Minibinder substitutions against an allophanate hydrolase-related protein

The target was an allophanate hydrolase-related protein from Rhodoferax sp.

Target sequence: VPTVGATAHAPHRLPAAMPDTAAFPSGLVRVAVCGAHLSGLPLNWQLTQREARLVQSTHSAPCYQLFALPGGPPYRPGMLRVAEGGAAIELEVWELSAQNFGSFVAAIPAPLGIGSVELTDGSQVQGFVCEAYATSLAKDISHLGGWRAYLRSIASNTARA

Starting binder sequence: NNSFEEDFDYIYEMAYQIAEAMFEPIYKEYKDEITEEEAAEIYQALFELMRKLLILLYLQIHQ

Predicted complex (target, then binder):
Amino acid sequence: VPTVGATAHAPHRLPAAMPDTAAFPSGLVRVAVCGAHLSGLPLNWQLTQREARLVQSTHSAPCYQLFALPGGPPYRPGMLRVAEGGAAIELEVWELSAQNFGSFVAAIPAPLGIGSVELTDGSQVQGFVCEAYATSLAKDISHLGGWRAYLRSIASNTARA
Amino acid sequence: NNSFEEDFDYIYEMAYQIAEAMFEPIYKEYKDEITEEEAAEIYQALFELMRKLLILLYLQIHQ
């Protein structure tokens, strides 16, 4: 929609250099994932169908808790930043277009969302975070260091049973 | 010769690849008729079924 002629009283009445409403930039955005979207896990297709590419396998700063959220399938963790007593959590950083990032984020169910995640090298990236209210009924799996390690632990217990 | 962790990682990779092969063509044909959350439920269920079958085969081979 052209911005020429829009007024501040109504968006279509003033000539404006730029609209006040959000526009989807064409650049690339990075997103950190910690759970079912990891490569080789069952929601990774949500990234690859959006032409995302893996750019980094890394860990969060040691300031996060990880929880196995109730519910599913699909089964998902929740990652929560904490002031003390956190761990470094296994992450992958994926890169995709801003438009595809928008549709990816729109598909995220509560209690998950996207917020700023600190990586082990001190940099910040958008990534999955969990609202605190959801963690009170969830198993704390932070000591395992990541979702893959958790999945291995429950699969190993099944194999031994 | 594989480590214990490598065996389970391999099972997960195979389960994902099988589930994807089974569902991706169906999802692409019907993607306008189901939500992504509905597709995610189906993907996870297929993945879990395949993972469980592969674990049983693993136990049979290693007993």
């Amino acid at each position: 929609v052209p911005t020429v002629g829009a007024t501040a009283h109504a968006p279509h009445r003033l000539p404006a250099a730029m609209p006040d409403t959000a526009a989807f930039p064409s650049g690339l955005v990075r997103v950190a994932v910690c759970g079912a979207h990891l490569s080789g896990l069952p929601l990774n297709w949500q990234l690859t169908q959006r032409e995302a590419r893996l750019v980094q396998s890394t860990h969060s700063a040691p300031c996060y808790q990880l929880f196995a959220l109730p519910g599913g399938p699909p089964y998902r963790p929740g990652m929560l930043r904490v002031a003390e007593g956190g761990a470094a959590i296994e992450l992958e950083v994926w890169e995709l277009s801003a438009q595809n990032f928008g549709s990816f984020v729109a598909a995220i169910p509560a209690p998950l969302g996207i917020g700023s995640v600190e990586l082990t090298d001190g940099s910040q990236v958008q990534g999955f975070v969990c609202e605190a209210y959801a963690t009170s009924l969830a198993k704390d799996i932070s000591h395992l260091g990541g979702w893959r390690a958790y999945l291995r632990s429950i699969a190993s217990n099944t194999a031994r049973a | 010769n594989n480590s214990f962790e490598e065996d389970f990682d391999y099972i997960y990779e195979m389960a994902y690849q099988i589930a994807e092969a089974m569902f991706e063509p169906i999802y692409k044909e019907y993607k306008d008729e189901i939500t992504e959350e509905e597709a995610a439920e189906i993907y996870q269920a297929l993945f879990e079924l395949m993972r469980k079958l592969l674990i049983l085969l693993y136990l049979q081979i290693h007993q």

All structures and binding effects described here were computed by a structure prediction model, and none was measured experimentally.

Design 1. With p.Glu5Asp/p.Phe47Tyr, predicted binding was far weaker than for the parent, the starting binder. Binder Glu5 had rested against target Arg152, and binder Phe47 against target Pro42. The substitutions shortened an acid and added a hydroxyl to a nonpolar ring, but the variant could not be placed reliably, and neither change could be singled out.

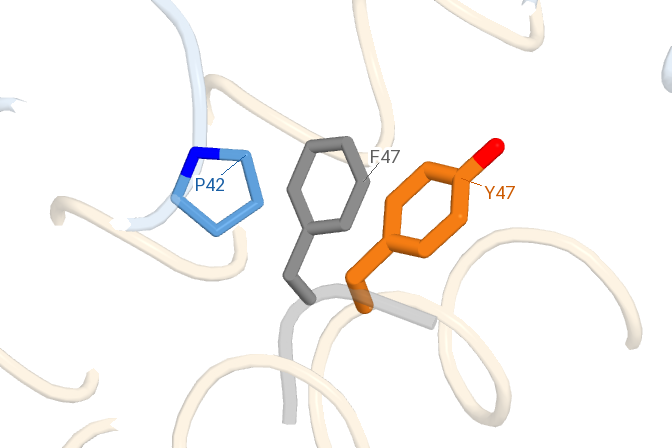
Binder p.Phe47Tyr beside target Pro42, with the old side chain gray, the new one orange and the target blue. The close-ups each come from a single predicted structure, whose polar contacts are dashed; the text goes by what most predictions agree on, which may be fewer bonds.

Design 2. The pair p.Lys31Leu/p.Tyr43Asn was predicted to weaken binding greatly. Binder Lys31 had only grazed target Gln49, whereas Tyr43, on the binder's second helix, had packed against target Trp45. Small, polar asparagine probably covered that indole poorly, though the new pose was uncertain and Leu31 may have contributed.

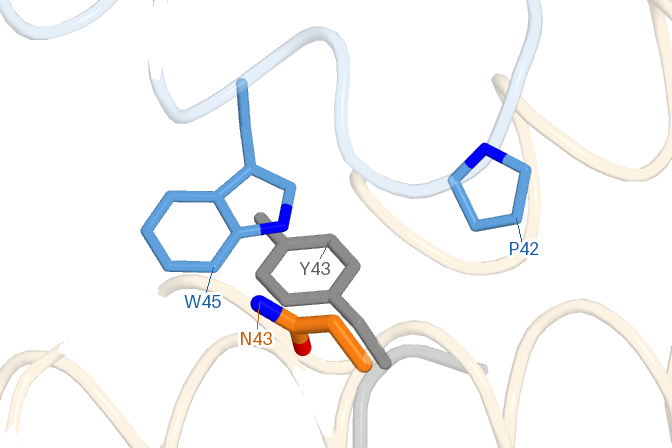
Binder p.Tyr43Asn, overlaid on the parent's pose, with target Pro42 and Trp45.

Design 3. On its own, p.Glu48Met made predicted binding much weaker. Binder Glu48 had made only marginal contact with target Tyr75, and the methionine variant had no dependable placement. So slight a contact did not explain the cost of removing this charge.

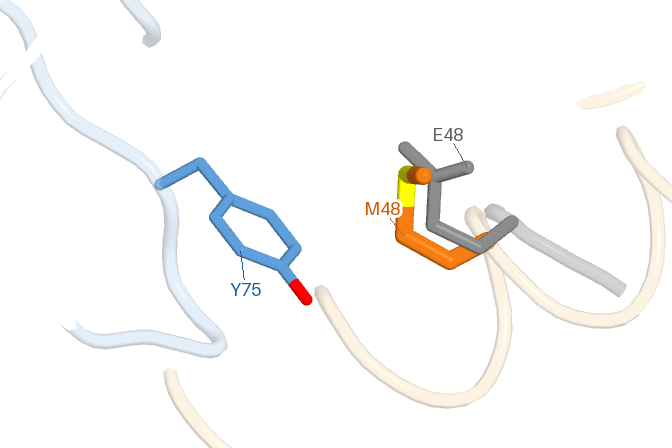
Binder p.Glu48Met near target Tyr75.

Design 4. After p.Tyr16Lys/p.Glu37Asp, predicted binding was far weaker. Tyr16, on the binder's first helix, had lain across target Gly40, Leu41 and Pro42 and hydrogen-bonded to the backbone of target Trp45. Binder Glu37 had formed a salt bridge with target Arg76. Losing the ring or shortening the acid could have undone these contacts, but no reliable complex emerged to show which.

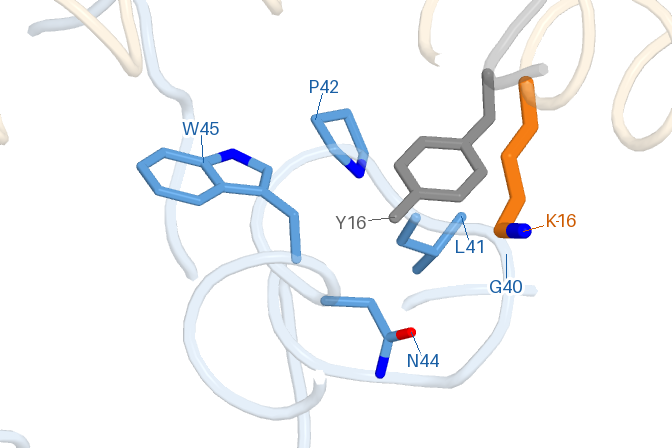
Binder p.Tyr16Lys with target Gly40, Leu41, Pro42, Asn44 and Trp45.

Design 5. The substitution p.Tyr43Met was predicted to strengthen binding greatly. Like the tyrosine, binder Met43 packed against target Trp45. In addition, binder Phe23 now met that indole, and binder Glu36 settled against target Gln46. A flexible, nonpolar side chain may have let its neighbors close in where the rigid ring had not. This design became the parent.

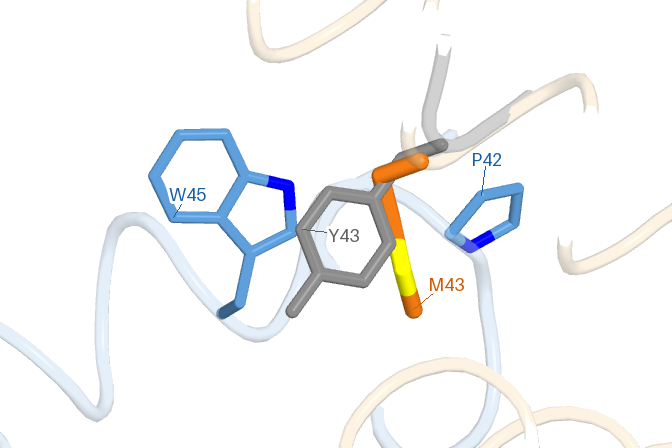
Binder p.Tyr43Met with target Pro42 and Trp45.

Design 6. Combining p.Glu37Arg/p.Ala40Phe left predicted binding much weaker than the new parent's. Binder Glu37 had paired with target Arg76, and binder Ala40 had sat against target Pro74. Charge repulsion and crowding by the phenyl ring were both plausible causes, but the variant's position was too uncertain to judge.

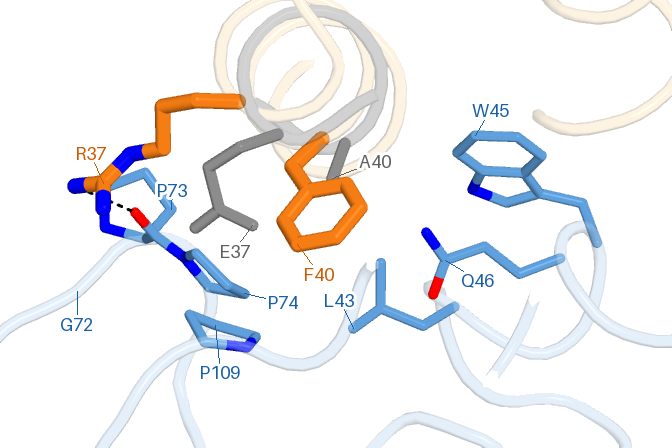
Binder p.Glu37Arg/p.Ala40Phe among target residues including Leu43, Trp45, Pro73 and Pro74.

Design 7. With p.Phe23Tyr, predicted binding became far weaker. Binder residue 23 lay against target Trp45 both before and after, so the contacts did not account for the loss. One possibility was that the added hydroxyl was costly to bury in nonpolar surroundings.

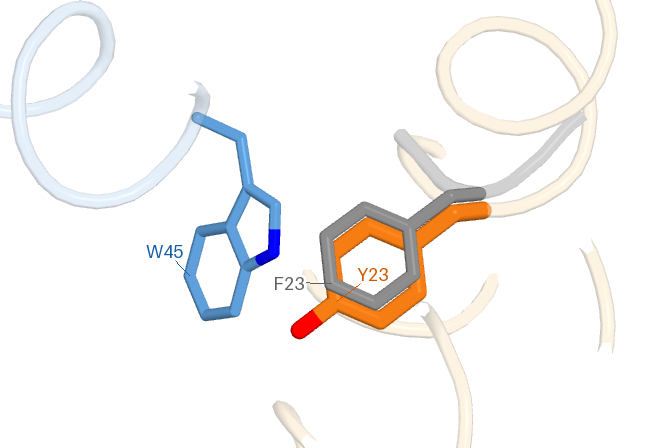
Binder p.Phe23Tyr beside target Trp45.

Design 8. The substitution p.Phe47Trp left predicted binding about the same. Binder Trp47 kept the contact with target Pro42, reached target Leu41 and hydrogen-bonded to the backbone of target Gly40, as binder Glu13 now also did. However, binder Phe4 lost its packing with target Ser156, and binder Tyr12 with target Leu41. Gains and losses may have cancelled, and the parent was retained.

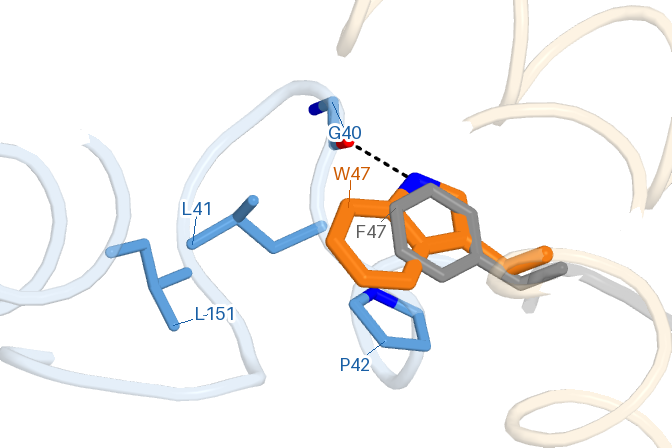
Binder p.Phe47Trp with target Gly40, Leu41, Pro42 and Leu151.

Design 9. For p.Glu41Asp/p.Phe47Arg, the prediction was much weaker binding. Binder Glu41 had merely brushed target Pro73 and Pro74, while binder Phe47 had covered target Pro42. A charged arginine seemed a poor replacement for a ring against proline, although the paired substitutions and an unresolved pose left the cause open.

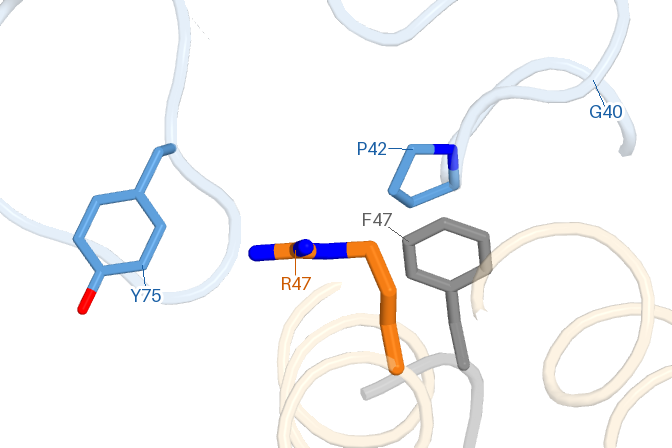
Binder p.Phe47Arg with target Gly40, Pro42 and Tyr75.

Design 10. Together, p.Glu36Gln/p.Met43His were predicted to weaken binding sharply. Binder Glu36 had packed against target Trp45, Gln46 and Ala107, hydrogen-bonded to Gln46 and Gln49, and formed a salt bridge with Arg50. Glutamine removed its charge, while histidine put a polar ring where binder Met43 had met target Trp45. Either could explain why no trustworthy arrangement was found.

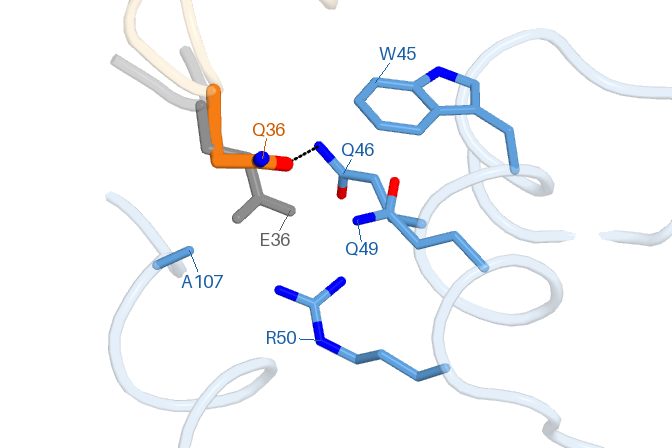
Binder p.Glu36Gln with target Trp45, Gln46, Gln49, Arg50 and Ala107.

Design 11. With p.Tyr12Phe/p.Phe47Trp, predicted binding was stronger. Binder Tyr12 had packed against target Leu41, and Phe12 also reached target Arg148, Leu151 and Arg152. Binder Trp47 and Glu13 repeated their contacts from design 8. Binder Phe8 exchanged target Leu151 for Ser156, and binder Tyr16 lost target Pro42. Since Trp47 alone had been neutral, removing the hydroxyl at position 12 appeared to make the difference, perhaps by letting the ring sit closer to the target helix. Whether Phe12 needed Trp47 was untested. Both were carried forward in the new parent.

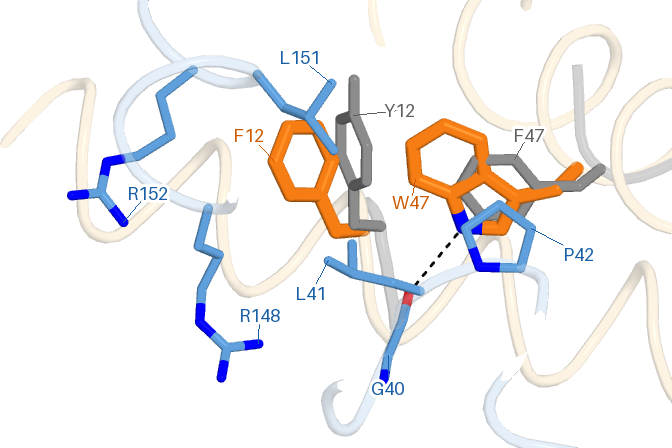
Binder p.Tyr12Phe/p.Phe47Trp with target Gly40, Leu41, Pro42, Arg148, Leu151 and Arg152.

Design 12. After p.Ala40Ser, predicted binding was essentially unchanged. Binder Ala40 had lightly touched target Leu43, Trp45 and Pro74. Serine added a hydrogen bond to target Trp45, but binder Glu36 no longer packed against target Gln46, possibly offsetting it. The substitution was not kept.

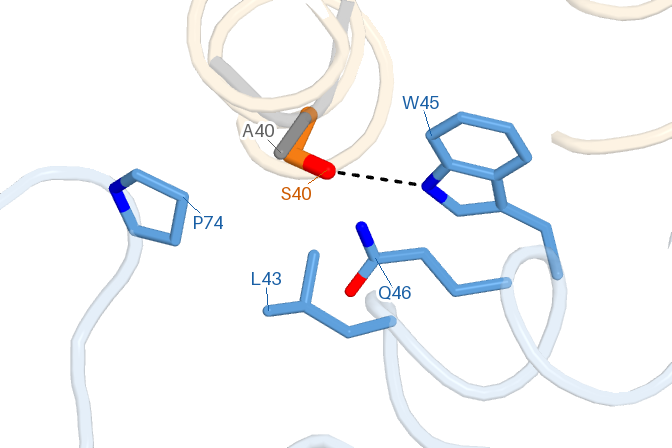
Binder p.Ala40Ser with target Leu43, Trp45, Gln46 and Pro74.

Design 13. The substitution p.Ile55Leu made little difference to predicted binding. Binder Ile55 had skimmed target Ala155 and Ala159, and leucine packed more fully against Ala159. This exchange of similar nonpolar side chains presumably buried too little extra surface to matter, and the parent stood.

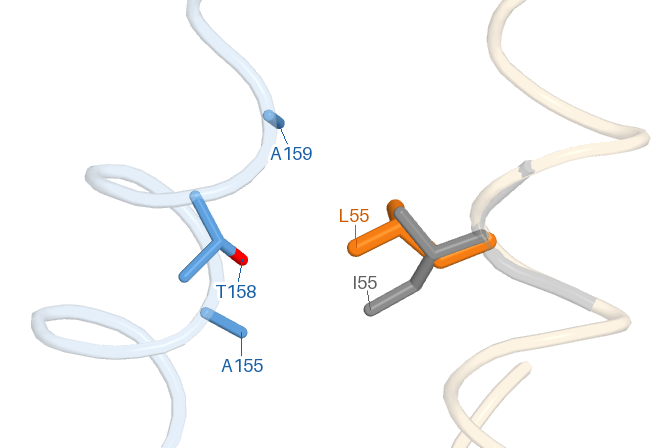
Binder p.Ile55Leu near target Ala155, Thr158 and Ala159.

Design 14. The pair p.Asp9Leu/p.Phe23Ser was predicted to weaken binding. Binder Asp9 had formed a salt bridge with target Arg152, whereas leucine only grazed target Arg148. Binder Ser23 made no lasting contact where phenylalanine had met target Trp45. Target Arg152 also lost its packing with binder Phe12 but gained a salt bridge with binder Glu5, which may have softened the loss. The two substitutions' effects could not be separated.

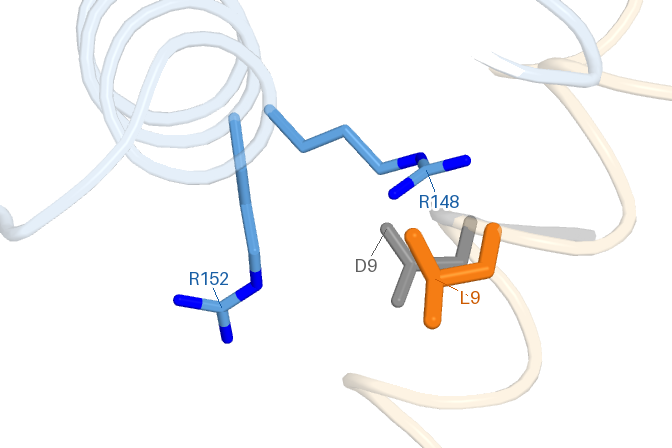
Binder p.Asp9Leu with target Arg148 and Arg152.

Design 15. Introducing p.Glu36Phe/p.Ala39Val gave far weaker predicted binding. Binder Phe36 lay against target Gln46 and Ala107 but lacked the glutamate's hydrogen bonds and its salt bridge to target Arg50. Binder Val39 touched target Trp45, as alanine had. Despite new contacts from binder Tyr16 and Glu20, the lost polar network was probably costly, though valine's bulk may also have mattered.

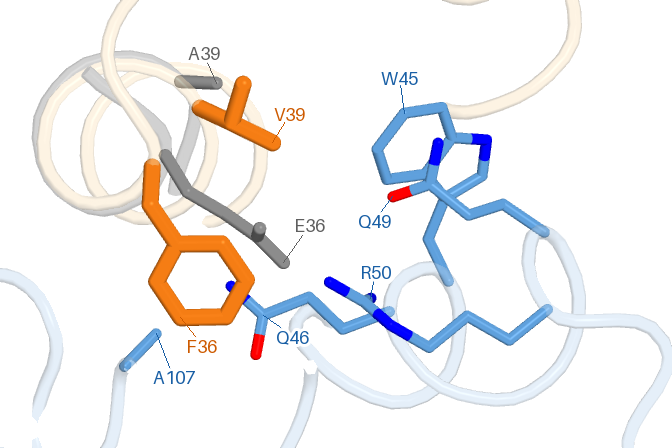
Binder p.Glu36Phe/p.Ala39Val with target Trp45, Gln46, Gln49, Arg50 and Ala107.

Design 16. With p.Phe4Arg/p.Ala40Ser, predicted binding stayed close to the parent's. Binder Phe4 had no consistent target contact, and arginine scarcely reached target Ser156. Binder Ser40, like alanine, made only glancing contacts, without the hydrogen bond of design 12. Neither substitution seemed to add much, and neither was kept.

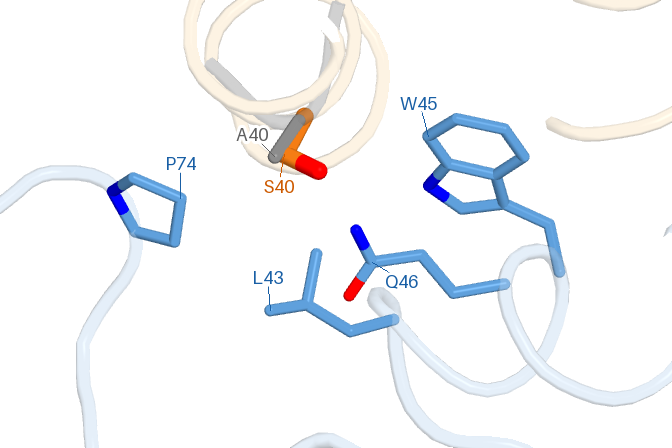
Binder p.Ala40Ser beside target Leu43, Trp45, Gln46 and Pro74.

The best overall was design 11, carrying p.Tyr12Phe/p.Tyr43Met/p.Phe47Trp. Its interface was modelled with confidence, and its predicted binding was far stronger than the starting binder's.

Final binder sequence: NNSFEEDFDYIFEMAYQIAEAMFEPIYKEYKDEITEEEAAEIMQALWELMRKLLILLYLQIHQ

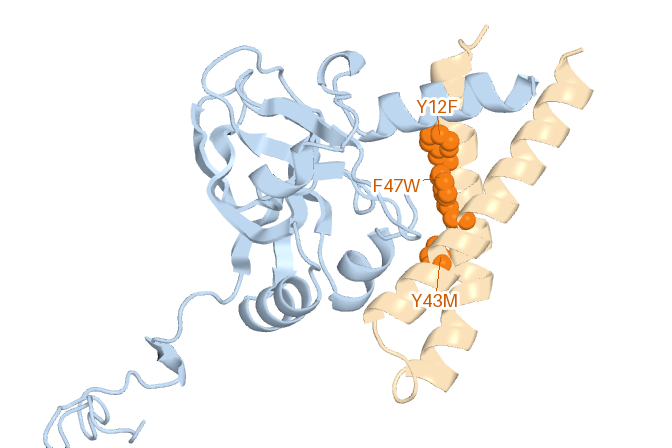
The final complex, with the target pale blue, the binder pale orange and side chains differing from the start as orange spheres.

The predictions favored surrounding target Trp45 with binder Tyr16, Phe23, Tyr27, Ala39 and Met43. The clearest preferences were for methionine over tyrosine at 43 and phenylalanine over tyrosine at 23. They also favored binder Phe12 between target Leu41 and Leu151, alongside a large aromatic ring at binder position 47 over target Pro42. The best design kept binder acids at 9, 36 and 37, facing target Arg152, Arg50 and Arg76 respectively, and binder Gln44 against the target's Pro73 to Tyr75 loop.

Binder positions 4 and 55 tolerated the substitutions tried, and position 40 accepted serine. The predictions argued against methionine at binder position 48, for unclear reasons. On the evidence of paired substitutions only, they also disfavored altering the salt-bridging acids, adding bulk at 40, or putting polar or charged replacements at 16, 43 and 47.